# Designing a minibinder against alkaline shock protein 23

The target was alkaline shock protein 23 from Bacillota.

Target sequence: MDGRTTISENVFIEVAREAMKKIEDVFREEKKGGLSGLTRIFAERFAPQIAVKKTEPGEGEGGPGTVSFEVKLTVVYGVKIPEVAGKVRERIITDVEALTGYKVEKVDIVIDRIVKPEEVQQEEKKEKPL

Starting binder sequence: SLEDDPDYYPLLAVLPGGGLLPVSIRRKNKSDDEILAILEQLRRNDREWERRNGPVPPEVRASVERAMRRVRAAQ

A model of the two together, with the target as the first chain:
């Protein structure tokens, strides 16, 4: 059987991307009644770039494989970056370990772009032109 | 890796529970003012945490100060 490994890198990427969607959804629900005026923390048009490196244990070694992530974020100007980056890291670790059984060794968070809130709001208004 | 890439500002952020999180800022396509605003936010976060918890590890403060010096030296 070729590829005795059952989990491809794409699975890790999709789990991580779903974790980020969950963070955005929680943010939107909390902010409908909030004080900041921000409606988004990530720019949907600039999907996050996620790189994965997995390491399988050696033959005969016990324990799960390990995985590391580099997550390049595009955030909206005004977002509290330490809070958001911490939530991204925490959610990725939790979801990946729970769903795949791999140990997360590292999650590197990179602020790749910052966009203005009006760019995101203009995109939402164009969703259904009148 | 990010620590070997000169186009990044490697930083440490302190989380509410006291853990340290490496965070990098990519220089590309950002003005110096945007980068400085992010660094000031991180500095304020560190000070707020210290008010409740005592000093952050010295490397946390040093990472932000080093990045600020690099930004200003490039001007």

Every structure and outcome here was computed, and none was confirmed by experiment.

## The binder's strands and the adjoining loop

The first design carried L21→H, in the binder's second strand, where leucine lay against A85 and R89 of a target helix. The mutation was a predicted setback for binding, and the complex could not be modelled with confidence. A polar ring probably substitutes poorly for leucine on that surface.

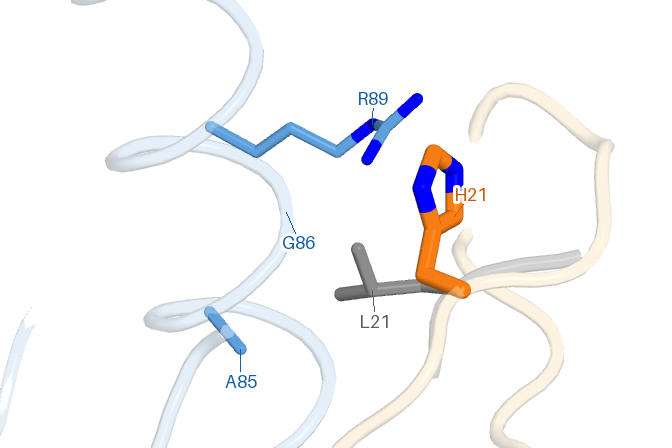
L21→H near target A85, G86 and R89, with the old side chain gray, the new one orange and target residues blue. Throughout, dashed lines are the polar contacts of just the one model drawn; the text follows the consensus of the predictions, so the two can differ.

Next came Y8→T/I25→S, one mutation in each binder strand. Y8 had rested on target V110, and I25 had grazed target I111. The variant was predicted to bind far more weakly than the baseline. No reliable pose emerged. Both mutations removed hydrophobic bulk, and either could have been responsible.

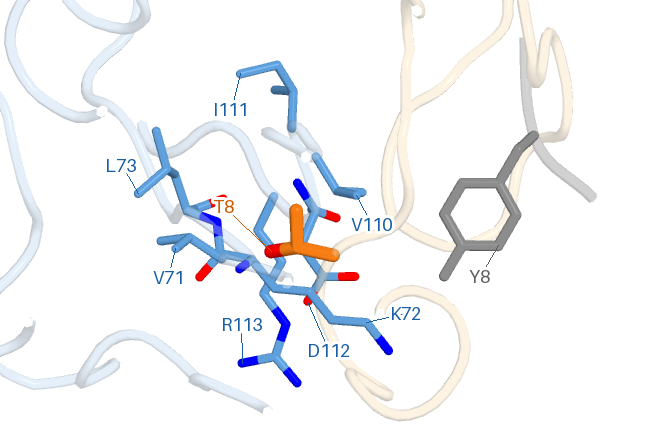
Y8→T near target K72, V110 and D112, overlaid on the earlier pose.

I25→F alone enlarged that residue beside target I111. The result was a probable large impairment, again with no dependable placement. So light a contact hardly explains this, though isoleucine may have supported the binder's own fold.

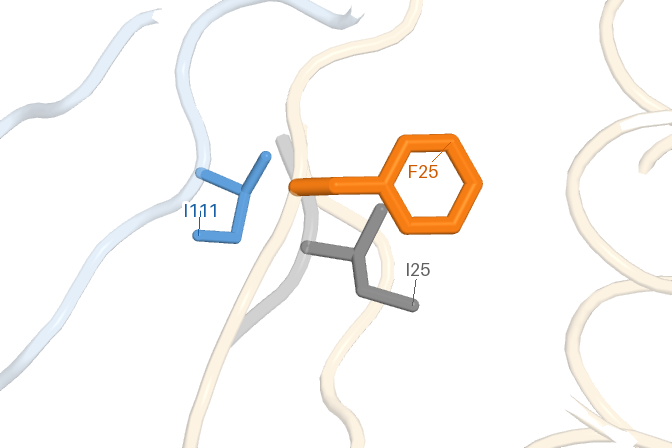
I25→F beside target I111.

K30→Y/E34→K altered a binder loop and the first helix. K30 had hydrogen-bonded to the backbone of target D112 and touched I114, while E34 brushed target Y77. The pair was a large predicted setback. With the pose uncertain, the lost lysine and the charge reversal could not be told apart.

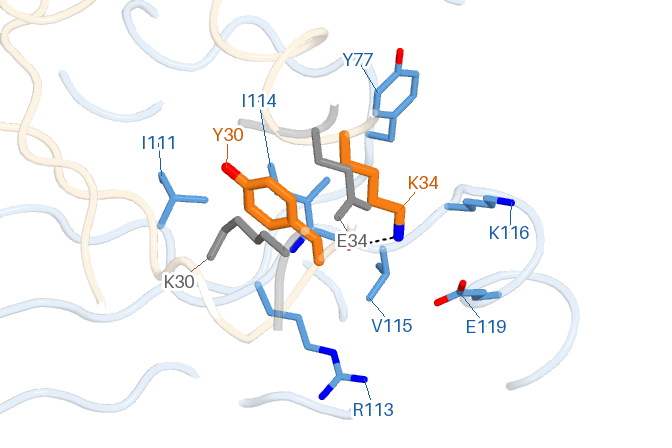
K30→Y/E34→K near target Y77, R113 and I114.

In A13→V/S24→A, the first-strand alanine had touched target P82, and the second-strand serine had paired through its backbone with target I109 and I111. This variant was expected to bind more strongly, and it became the baseline. Both interactions survived, and binder L15 gained contact with target G86. Valine may have covered the proline better, while strand pairing needed no serine hydroxyl, but neither mutation was tested alone.

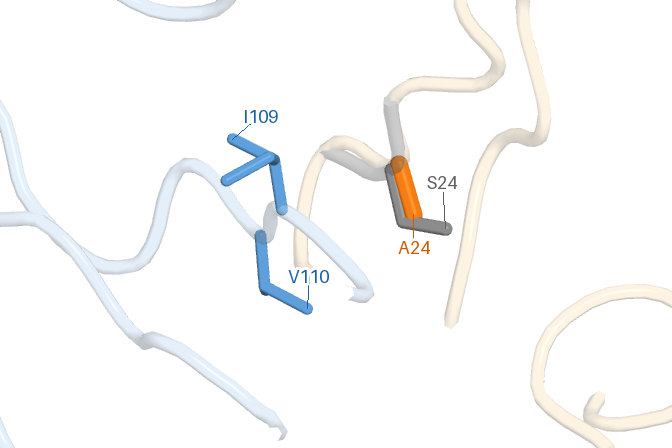
S24→A beside target I109 and V110.

A24→L put a larger side chain on the residue paired with target I109 and I111. The verdict was a probable impairment. The backbone bonds held, leucine reached target V110, and binder Q41 met target K80, but binder V23 lost target I111. The added bulk may have shifted the neighboring packing.

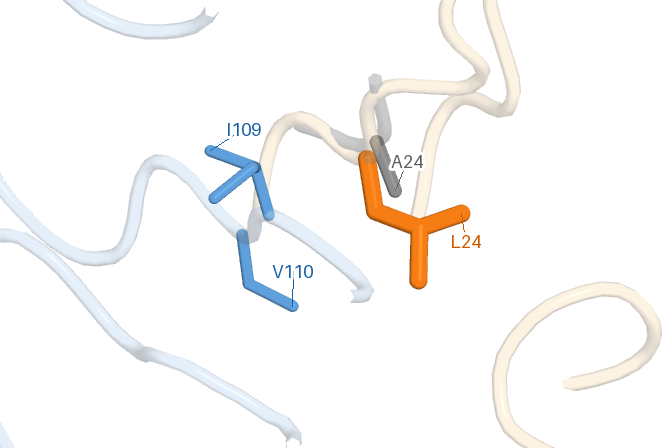
A24→L beside target I109 and V110.

## The paired strand and the first helix

A24→S/Q41→N restored serine at the strand pairing and shortened a helix residue that hydrogen-bonded to the backbone of target V79 and I81. The change was predicted to be neutral, and the baseline stayed. All those bonds persisted. Binder N41 and L42 gained contact with target I81, while L15 left target G86. Serine's apparent acceptability hinted that V13 had driven the earlier gain, although N41 could have masked a cost.

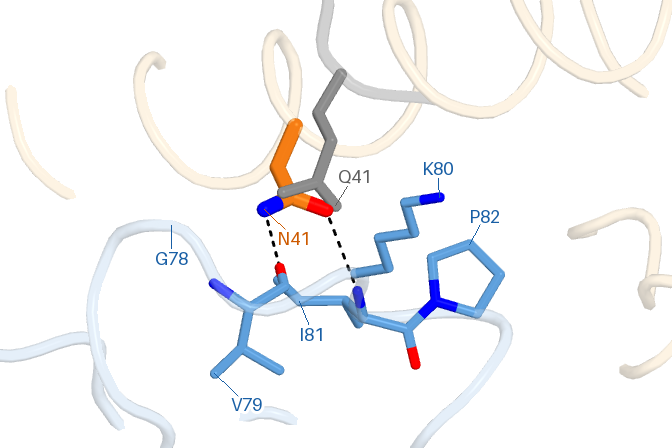
Q41→N near target V79, K80 and I81.

R26→I replaced a second-strand arginine that formed a salt bridge with target D112 and backbone hydrogen bonds with I111. The variant was expected to bind much more weakly. Its position on the target was unresolved. A branched hydrocarbon probably suited the charged surroundings poorly.

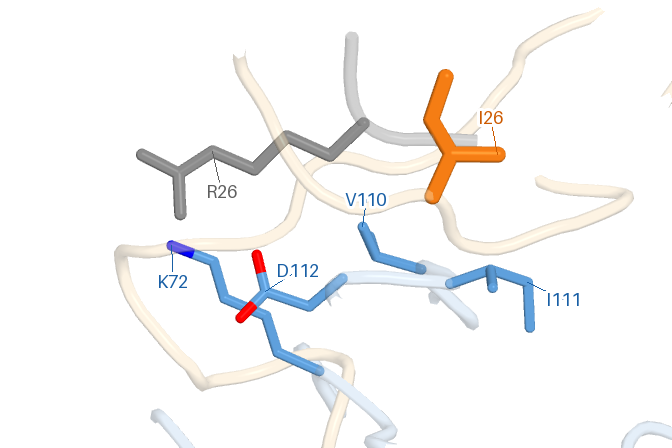
R26→I near target K72, I111 and D112, overlaid on the earlier pose.

L15→F/A24→K/Q41→M/L42→R changed residues that had met, respectively, target G86, the I109/I111 backbone, the V79/I81 backbone and P82. A large impairment was probable, and no trustworthy complex was obtained. Arginine in a hydrophobic patch and renewed bulk at position 24 were both plausible causes.

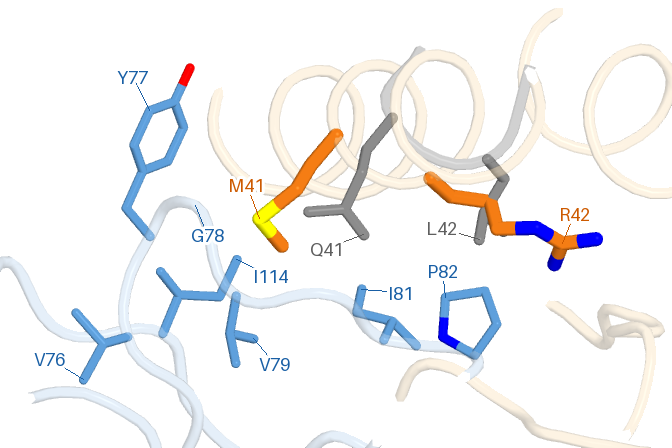
Q41→M/L42→R near target V79, I81 and P82.

## Around the target's D112

K30→Y returned on its own, replacing the lysine bonded to the backbone of target D112. It was a large predicted setback. Tyrosine contacted target I114 and hydrogen-bonded to its backbone, while binder Y8 reached target D112 and L2 reached V110. However, binder V23 lost target I109, and I38 lost target I81 and I114. The new contacts seemed to come at the expense of central hydrophobic packing.

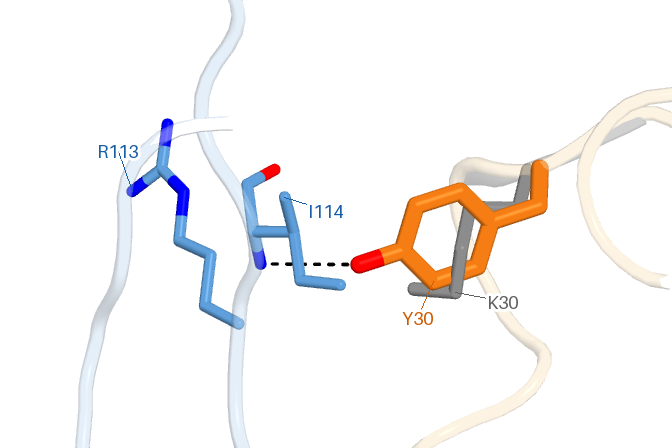
K30→Y near target R113 and I114, with the old binder overlaid on the new pose.

R26→K kept the positive charge at the position that bridged to target D112 and paired with I111. Stronger binding was expected, and this became the baseline. Surprisingly, K26 lost both interactions and sat near the like-charged target K72. Binder K30 took over the salt bridge, Y8 hydrogen-bonded to target E70, and P16 met target E83, although L15, V23 and I38 each lost a contact. The benefit probably came from this wider resettling.

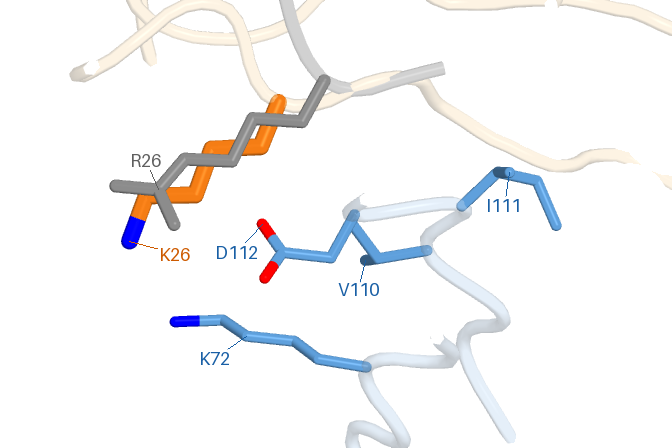
R26→K near target K72, I111 and D112.

## The hydrophobic patch and its rim

L21→T/V23→Y/K26→V/N45→Y changed much of the binding face. L21 had touched target A85, V23 had touched I109, and K26 lay near K72. N45 had contacted target K80 and P82 and hydrogen-bonded to the I81 backbone. The outcome was a probable severe impairment, without a credible pose. Two new aromatic rings may have crowded the interface, but no single mutation could be blamed.

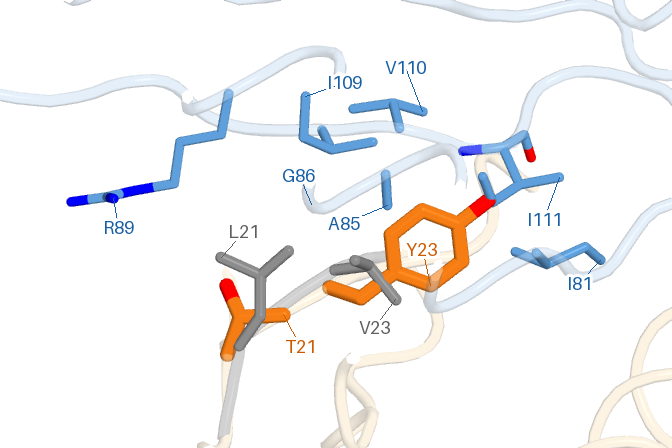
V23→Y/L21→T near target I81, A85 and I109, overlaid on the earlier pose.

L2→P/V23→I altered an N-terminal residue lying against target D108 and the strand residue on target I109. The pair was a large predicted setback. P2 made no lasting contact, while I23 kept I109. Binder I25 and K26 engaged target I111, and K26 touched D112, but the Y8 hydrogen bond, the K30 salt bridge and I38's contact with target I111 disappeared. This may have undone the arrangement that lysine 26 had brought.

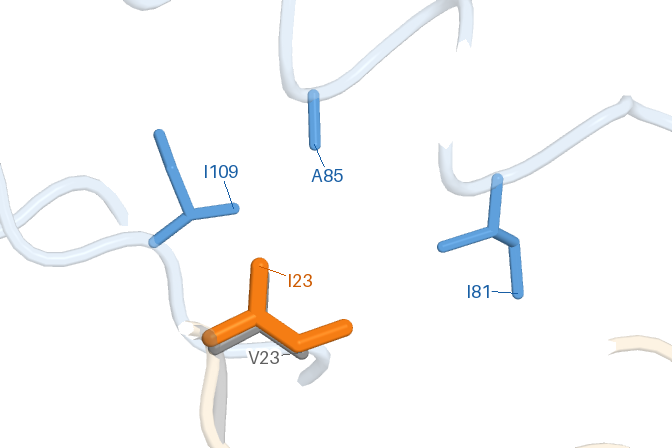
V23→I near target I81, A85 and I109.

Then came L15→Q/D32→S/A37→E/Q41→A. L15 had only skimmed target P82 and G86, and D32 had no stable partner. In the first helix, A37 touched target Y77, while Q41 bonded to the backbone of target G78 and V79 and contacted G78, I81 and I114. The variant was predicted to bind more strongly, and it became the baseline. E37 added a hydrogen bond to Y77, A41 only grazed I81 and I114, and Q15 and S32 stayed peripheral. The new bond or reduced crowding at position 41 might explain the gain, but neither was isolated.

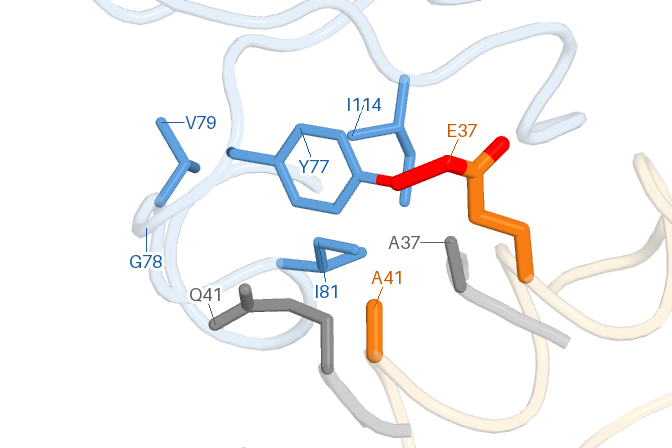
Q41→A/A37→E near target Y77, I81 and I114.

S1→D/V13→A/V14→P/E37→L involved the free N-terminal serine, two valines at target P82 (V14 only marginally), and the glutamate bonded to target Y77. The result was a probable large impairment. D1 formed a salt bridge with target K106, A13 and P14 touched P82, and binder N45 bonded to the target V79 backbone. But L37 lost the Y77 hydrogen bond, and binder P16 left target E83. That lost bond, the smaller residue 13, or proline disrupting a strand could each have contributed.

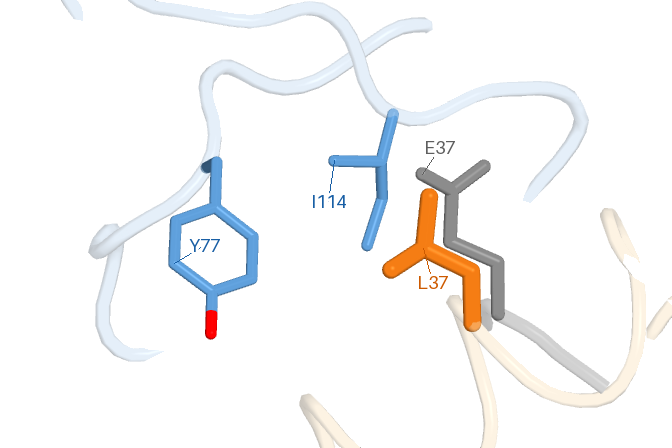
E37→L near target Y77 and I114.

## Contacts along the target's strand

L2→P/V23→I was tried again on the newer baseline, where the two residues still touched target D108 and I109. This time the change was predicted to be neutral, and it was not kept. Both contacts held, with none lost elsewhere. The pair's effect apparently depended on the surrounding sequence.

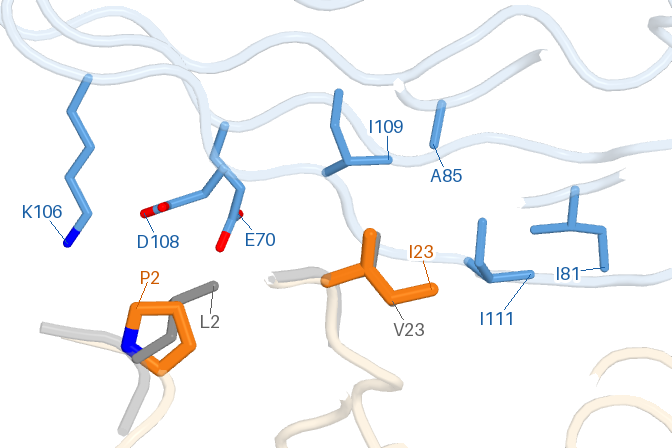
V23→I/L2→P near target D108, I109 and I111.

V23→I/A62→E combined the mutation at target I109 with one in the binder's second helix, where alanine had no steady partner. Binding was expected to be on par with the baseline, which stayed. I23 retained I109 and E62 remained unengaged, so the extra carbon at position 23 seemed to add little.

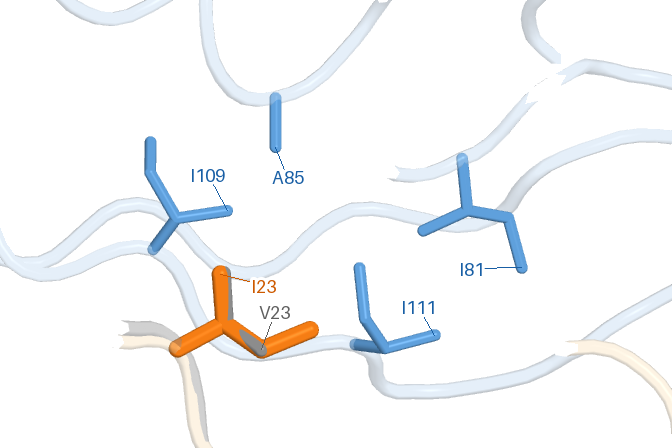
V23→I near target I81, I109 and I111.

L2→P alone replaced the leucine beside target D108. It was a probable wash and was not carried forward. Proline kept the contact, suggesting that this loop position did not need leucine specifically.

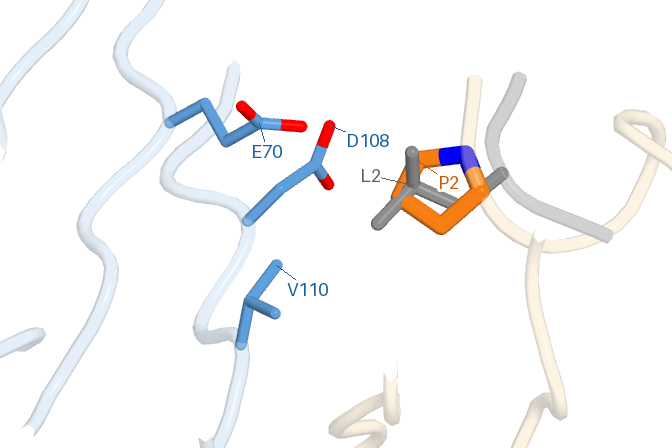
L2→P near target E70, D108 and V110.

L42→F enlarged the helix residue resting on target I81. It was a large predicted setback. Phenylalanine kept I81 and also reached target I111, so the contacts alone did not explain the loss. The rigid ring may have fitted poorly in a space suited to leucine.

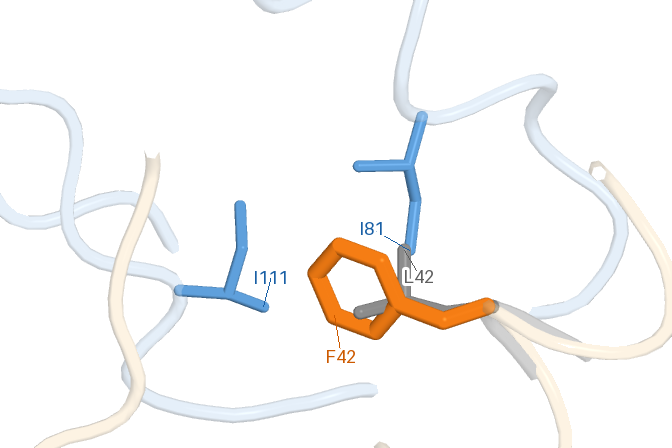
L42→F near target I81 and I111.

## What the target wants

The best design carried A13→V/L15→Q/S24→A/R26→K/D32→S/A37→E/Q41→A. Its interface was confidently modelled, and it was predicted to bind far better than the starting binder.

Final binder sequence: SLEDDPDYYPLLVVQPGGGLLPVAIKRKNKSSDEILEILEALRRNDREWERRNGPVPPEVRASVERAMRRVRAAQ

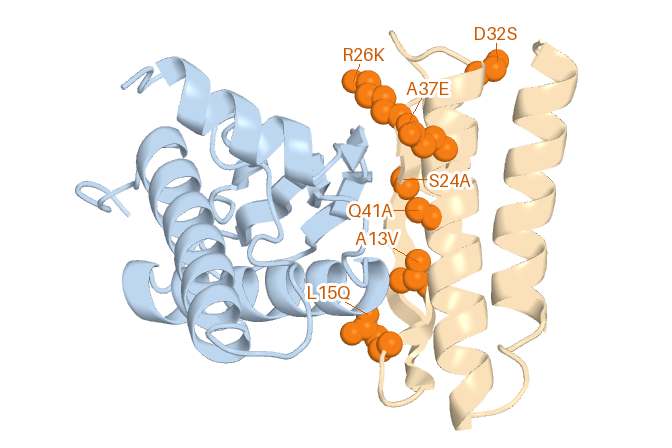
The final complex, with the target pale blue, the binder pale orange and the side chains that differ from the start as orange spheres.

The predictions favored a binder strand paired with target I109 and I111 through a small residue at position 24, alanine or serine. Around it they favored aliphatic side chains: V13 on target P82, L21 on A85, valine or sometimes isoleucine at 23 on I109, I38 on I111 and I114, and L42 on I81.

At the rim, they favored lysines at binder positions 26 and 30, with K30 bridging to target D112. The best model also had binder Y8 hydrogen-bonded to target E70, N45 to the I81 backbone, and E37 to Y77, although the individual worth of these bonds was not established.

The predictions argued against histidine at binder position 21, leucine at 24, isoleucine at 26, and aromatic rings at 25, 30 or 42. Larger side chains that reached more of the target repeatedly lowered predicted binding, so preserving the existing fit appeared to matter more than adding contacts.